# Minibinder substitutions against ribonuclease VapC

The target is ribonuclease VapC from Treponema.

Target sequence: MGTFLMLYLCDTCILIDYLRGKLEAQQKLQQDREQGLGMSSVTYMELMVGALNKREAGIIKKAFSDFEIVEISETISIKAKHLIEKYTKSHGLLIPDALIASTALELGLPLYTTNIKDFRFITDLILA

Starting binder: NPFRIRLKGKNGEDLVFDSELPVIGLRIAPKFFPDEAEELEEEFEELLEVVEDLLENGDFDDEEREIVEDVIEEIEDALEEIRERIRRRR

Co-folded model of the target and the binder:
Amino acid sequence: MGTFLMLYLCDTCILIDYLRGKLEAQQKLQQDREQGLGMSSVTYMELMVGALNKREAGIIKKAFSDFEIVEISETISIKAKHLIEKYTKSHGLLIPDALIASTALELGLPLYTTNIKDFRFITDLILA
Amino acid sequence: NPFRIRLKGKNGEDLVFDSELPVIGLRIAPKFFPDEAEELEEEFEELLEVVEDLLENGDFDDEEREIVEDVIEEIEDALEEIRERIRRRR
């Protein structure tokens, strides 16, 4: 707990925008990464599935090697289950987003996303 | 220069051609941004033109040339996939 300091959690769309060179994502992540950034293991897995082969997977790993990868703990899983129960019928909350939001909530971290409308309705979630 | 591809030479030195991260990011993007297909198509077309110009104007040995040609094929394959997604939406 006290040895890892994270400024915020990045969702998958932000990291993809960074990779493809979108200016806003590039500037913000470059500005902030020395303070410690993280991603959910869900996001990590999505990036690995997106890679064409092991070479690309290695390049992605290196590009974000300074990011903390937050595992899905039992408490995160329980939170995600509750978020789905609460928001999937009312707001269309999907499983990957529930897990990512629950990770941010469990750690008390803001979530950086361009997809504000998919997360704004979640009580107590701070968006960066 | 928007492209760097990082290769290892025969003696372990870095041979740098700027394009790896944008190519990877653009290939992954359609899965996560399905409503941006036309924008992504334009981004890929722009990338393809730059890499083709690099191949034409660059001073590459046979191995380096093959790697750049492989990148072009990856971009062309991704372009066809995006164009198919656009056709299906119409």

All structures and binding outcomes here are predictions, with no affinity measurements behind them.

## E20D+E43Q+E74W

Predicted binding is reduced, and the model cannot place this candidate reliably. In the starting binder, E20 (helix 2) and E43 (helix 3) form salt bridges with target R55 and K22, while E74 (helix 4) touches target L52. Shortening one acid and neutralizing another may weaken both bridges.

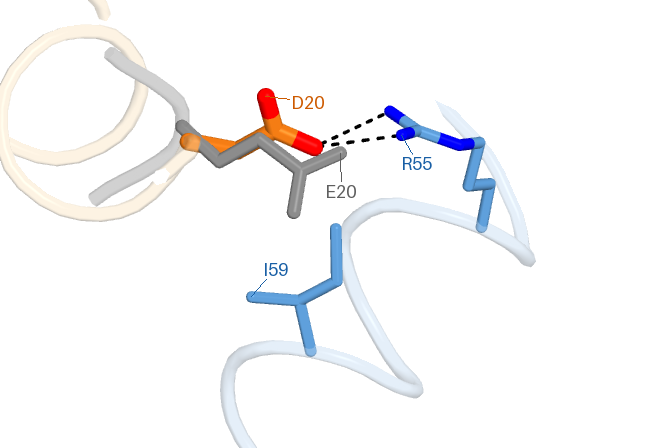
E20D near target R55 and I59, with the old side chain gray, the new one orange and target residues blue. Throughout, dashed lines are the polar contacts of just the one model drawn; the description keeps to bonds found in a majority of the models.

## E20F+G25M+F33W

The model gives a large predicted loss and no dependable pose. Phenylalanine cannot pair with target R55. Binder G25 in helix 2 grazes target I16, L19 and R20, and loop residue F33 rests on target C13, I16 and R20, so added bulk could crowd either site.

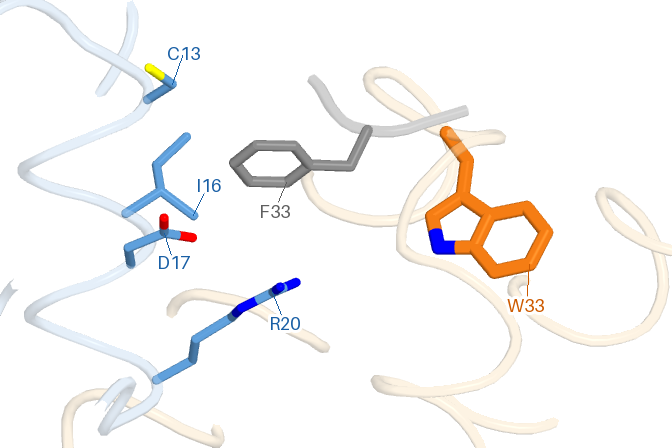
F33W, laid onto the earlier pose, with target C13, I16, D17 and R20.

## I28T+F33W+E39I

This combination is computed to be strongly unfavorable, leaving the docking uncertain. Threonine probably covers target I16 and G50 less well than the helix 2 isoleucine does. Binder F33 again grows, and helix 3 gives up the charge E39 offers target K22.

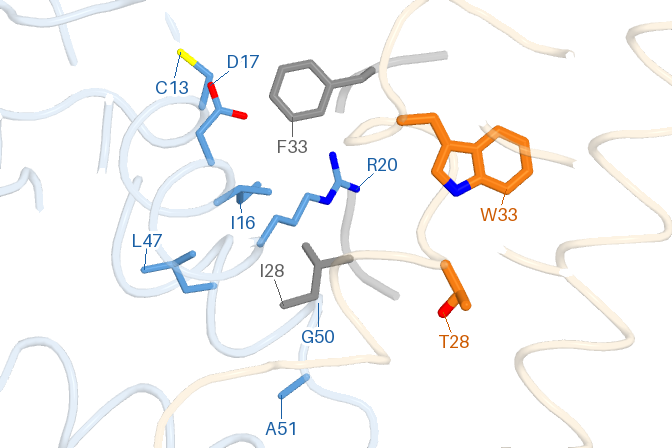
F33W and I28T near target C13, I16, R20 and G50.

## L26I+R27K+A29N+F32S

These helix 2 substitutions make the candidate far less likely to bind, by the model, and no clear pose emerges. Binder L26 and A29 border target R20, R27 pairs with target E56, and F32 covers target T12, I16 and E46. Lysine keeps the charge, but serine may be too short to replace the ring's contacts.

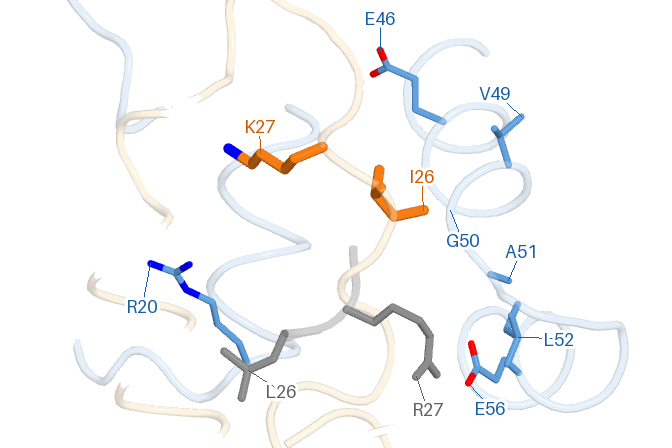
L26I and R27K, laid onto the earlier pose, near target R20, L52 and E56.

## A29L+E36Q+L40N

Predicted binding falls sharply, without a trustworthy pose. All three binder positions adjoin target R20: A29 and helix 3's L40 lightly, loop residue E36 through a salt bridge. Leucine may not fit in alanine's space, though the substitutions cannot be judged separately.

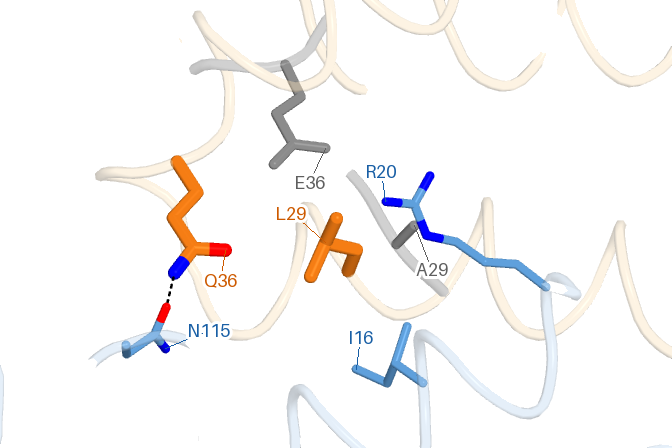
A29L and E36Q with target I16, R20 and N115.

## I24K+F32Y+E36Q

The result is a large predicted loss, with the binder's placement unresolved. In helix 2, I24 lies against target E56, I59 and I60, and a charged lysine plausibly suits those isoleucines poorly. The candidate also adds a hydroxyl to binder F32 and neutralizes E36.

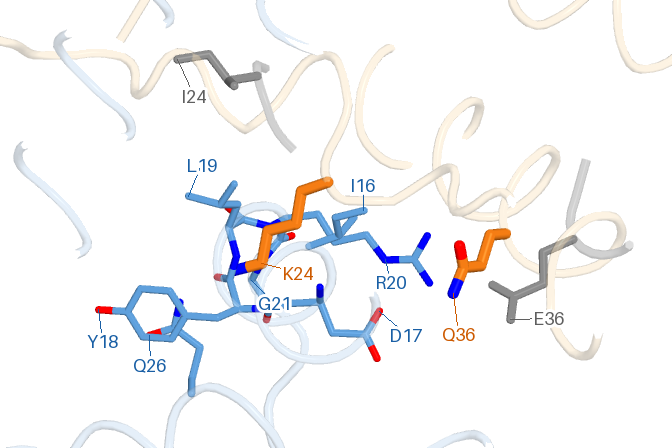
I24K and E36Q, laid onto the earlier pose, with target I16, L19 and R20.

## R6L+P22F+E36Q

This set is predicted to strengthen binding and becomes the running best. Binder P22 only skims target L19 and R20, whereas F22 leans on R20. Replacing proline may also steady helix 2. Q36 gives up the salt bridge to target R20 and brushes target N115, so that bridge appears dispensable here. Position 6, in helix 1, has no lasting target contact before or after.

Elsewhere, binder F32 gains target C13, L26 and F33 lose their packing on target R20, and binder E74 no longer sits near the like-charged target E56.

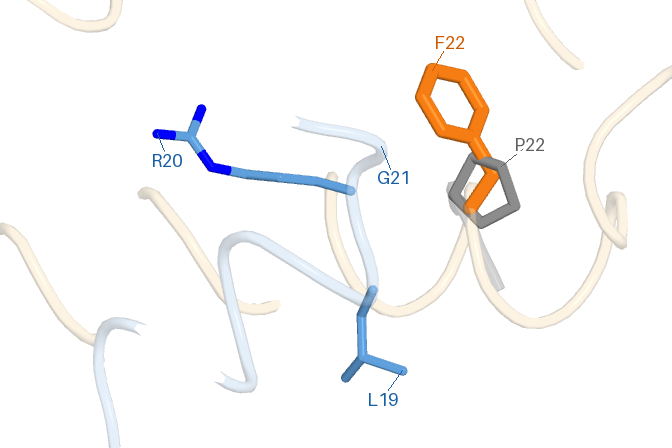
P22F beside target L19, R20 and G21.

## I24M+R27Y+L40M

Against the new running best, predicted binding is greatly reduced and the pose is uncertain. Tyrosine cannot reproduce binder R27's salt bridge with target E56. Flexible methionine may also fill the space beside target I59 and I60 less snugly than binder I24.

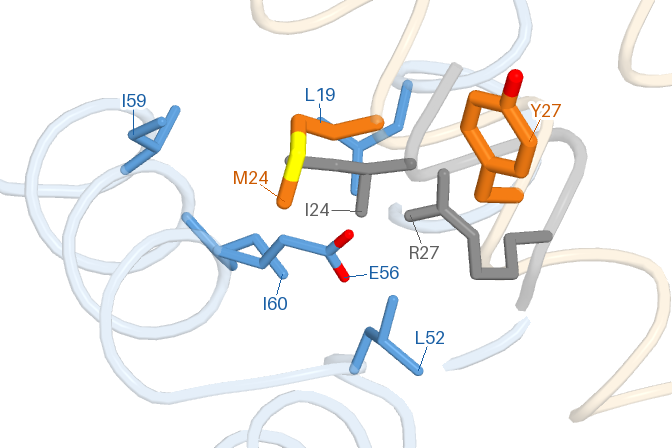
I24M and R27Y near target L52, E56, I59 and I60.

## A29F+F32L+F33A+E43D

The candidate is much less likely to bind, by the model, and has no settled pose. It removes both binder rings covering target C13 and I16, adds bulk at A29 against target R20, and shortens E43, which now bridges target R20 and K22. Any of these could contribute.

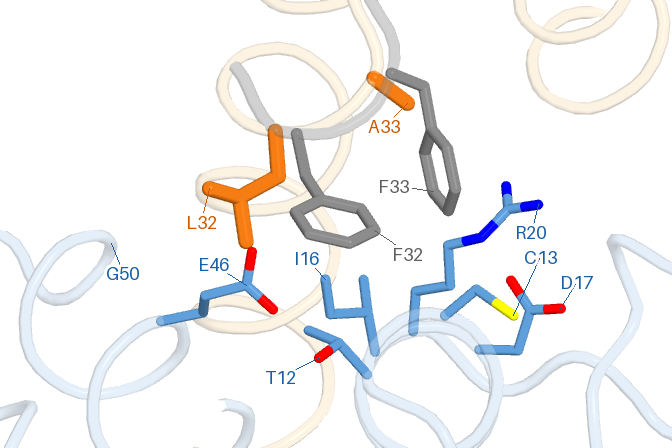
F32L and F33A with target T12, C13, I16 and E46.

## F3Y+I24S+F33L

A steep predicted loss follows, with no reliable docking. Binder F3 in helix 1 has no persistent target contact, so the likelier cause is reduced hydrophobic coverage: serine over target I59 and I60, and leucine over target C13 and I16.

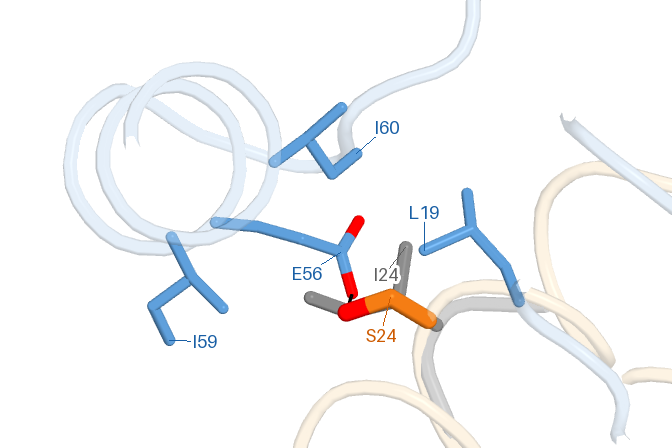
I24S with target L19, E56, I59 and I60.

## F3D+E20D+E43K

These substitutions are computed to be very unfavorable, and the complex is poorly defined. Lysine at binder position 43 would face the positive target R20 and K22, suggesting repulsion. Aspartate at 20 may fall short of target R55, and F3D puts a charge in place of a hydrophobic ring.

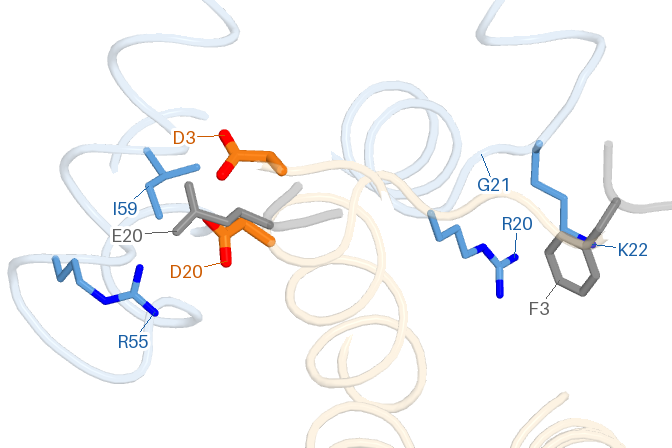
E20D and F3D with target R20, K22, R55 and I59.

## E20L+L21H+A29H+L40F

Binding is predicted to weaken greatly, with no convincing pose. Binder L21 in helix 2 sits on target L19, I59 and A63, a nonpolar patch that probably suits histidine less. The bridge to target R55 is also forfeited, and binder positions 29 and 40 grow beside target R20.

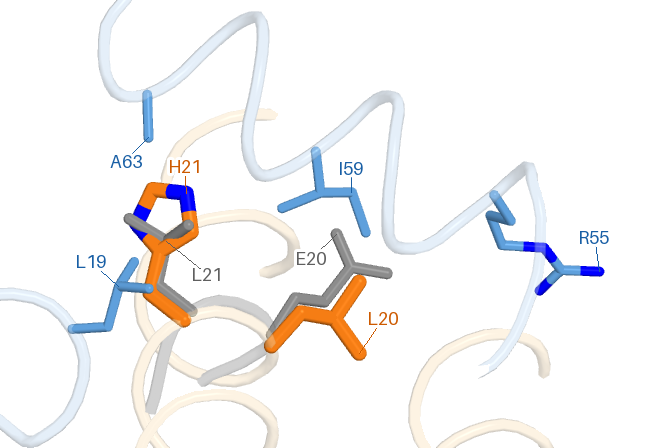
L21H and E20L with target L19, R55, I59 and A63.

## I28R+F33L+Q36I

By the model, this candidate is far less likely to bind, and its orientation is unclear. Arginine brings a long, charged chain where binder I28 meets target I16 and G50, probably a poor match. F33L removes a neighboring ring, while Q36 has only a glancing contact to lose.

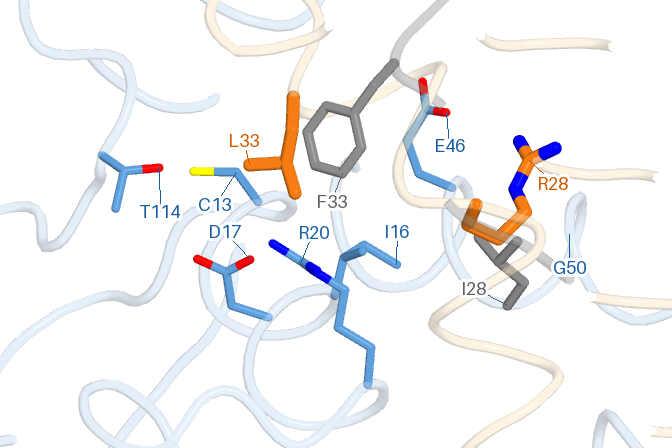
I28R and F33L near target C13, I16 and G50.

## I24W+L40Q+F44I

Predicted binding drops heavily, and no firm pose is found. Tryptophan may overfill binder I24's site against target E56, I59 and I60. L40 and F44 in helix 3 only graze target R20, though replacing them could disturb the binder's own packing.

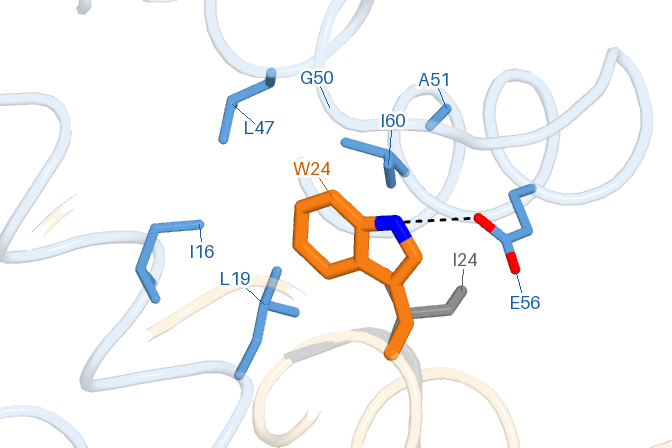
I24W near target L19, E56 and I60.

## E20K+R27D+F44M

The two charge reversals and F44M give a predicted loss, although the binder still docks. K20 loses the bridge to target R55 and just brushes target I59. D27 still touches target L52 but sets a negative charge beside target E56. M44 loses the light contact with target R20. A new hydrogen bond from binder K31 to the target G50 backbone apparently does not compensate.

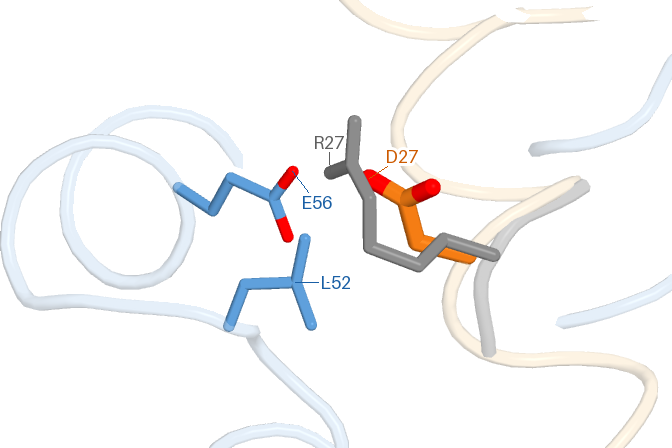
R27D beside target L52 and E56.

## E20S+I24A+E43F

The combination is computed to be highly unfavorable, with the pose in doubt. Smaller residues at binder positions 20 and 24 probably leave target R55 unpaired and I59 and I60 less covered. Position 43 trades its salt bridges for a rigid ring.

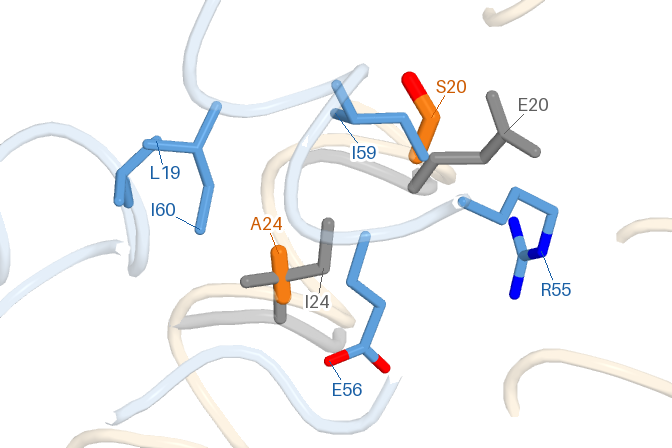
I24A and E20S with target R55, E56, I59 and I60.

## N1D+F3G+E43N

Predicted binding is much reduced, and the model settles on no pose. Binder N1 and F3 make no stable target contact, although glycine could loosen helix 1. Asparagine at 43 has neither glutamate's charge nor its reach toward target R20 and K22.

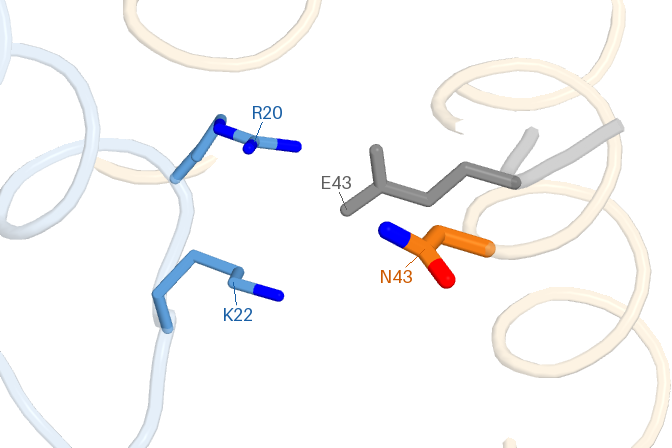
E43N near target R20 and K22.

## G12P+E43M+E73D

A large predicted gain makes this candidate the running best. Binder M43 replaces the salt bridges to target R20 and K22 with packing against both, plausibly along their hydrocarbon stems. Positions 12 (helix 2) and 73 (helix 4) stay clear of the target.

Helix 1 now joins the interface, with binder F3 and L6 on target G21 and I5 on target L23. Meanwhile, binder F22 loses its packing on target R20, and F32 on target C13. The broader interface may explain the gain, but no single substitution can take the credit.

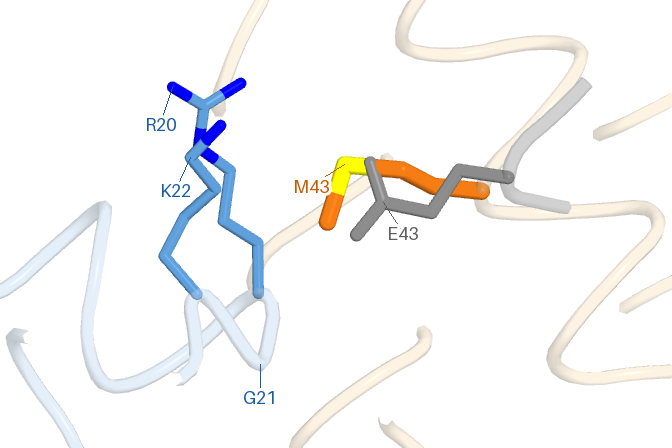
E43M with target R20, G21 and K22, the old binder laid onto the new pose.

## P30F+F32R+G58A+E84A

Predicted binding is improved, and these substitutions are carried forward. Binder R32 gives up the ring's contact with target T12 but keeps I16 and forms a salt bridge with target E46, suiting a site that is part nonpolar and part acidic. Positions 30 (helix 2), 58 (a loop) and 84 (helix 4) do not engage the target, so contacts cannot explain any part they play. Binder P2 gains target L23, and A29 packs against target R20 as F33 leaves it.

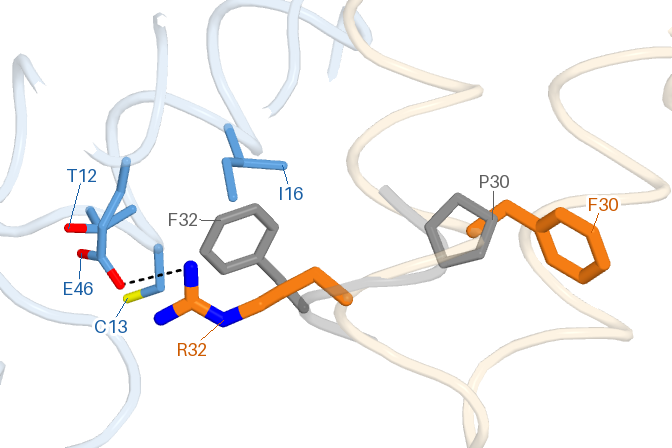
F32R and P30F with target T12, C13, I16 and E46.

## The final design and what the predictions favor

The best design overall combines R6L+P22F+E36Q, G12P+E43M+E73D and P30F+F32R+G58A+E84A. It has a confidently modelled interface and is predicted to bind far better than the starting binder.

Final binder: NPFRILLKGKNPEDLVFDSELFVIGLRIAFKRFPDQAEELEEMFEELLEVVEDLLENADFDDEEREIVEDVIDEIEDALEEIRARIRRRR

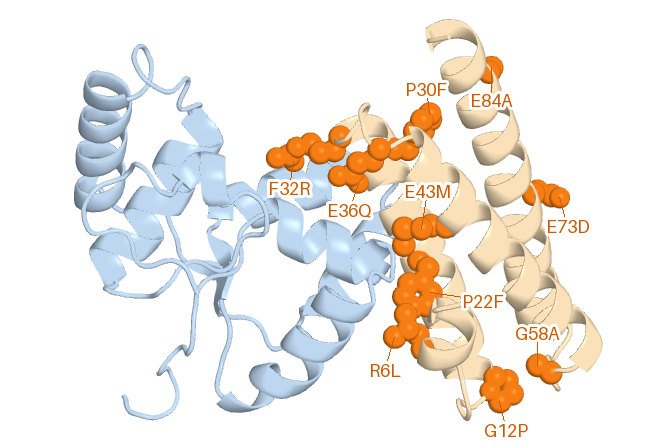
The final complex, with the target pale blue, the binder pale orange and side chains that differ from the start as orange spheres.

The predictions favor a hydrophobic center on helix 2 and the following loop. Binder F17, L21 and I24 cover the patch formed by target L19, I59, I60 and A63, while I28 and F33 cover target I16. Matched charges surround this center: binder E20 with target R55, R27 with target E56, R32 with target E46, and E39 with target K22.

Target R20 appears well served by neutral neighbors, with packing from binder L26, A29, L40 and M43 and a hydrogen bond from Q36. Nonpolar helix 1 residues P2, F3, I5 and L6 extend the interface across target G21 and L23.

Every candidate that replaces binder E20, L21, I24, R27, I28, A29 or F33 gives a predicted loss. Because substitutions always come in groups, these are cautions rather than isolated effects. The predictions favor keeping those residues, a small side chain at 29 included, and a long, flexible one at 43. They argue against polar or oversized side chains in the hydrophobic center, and against like charges facing target R20, K22, R55 or E56.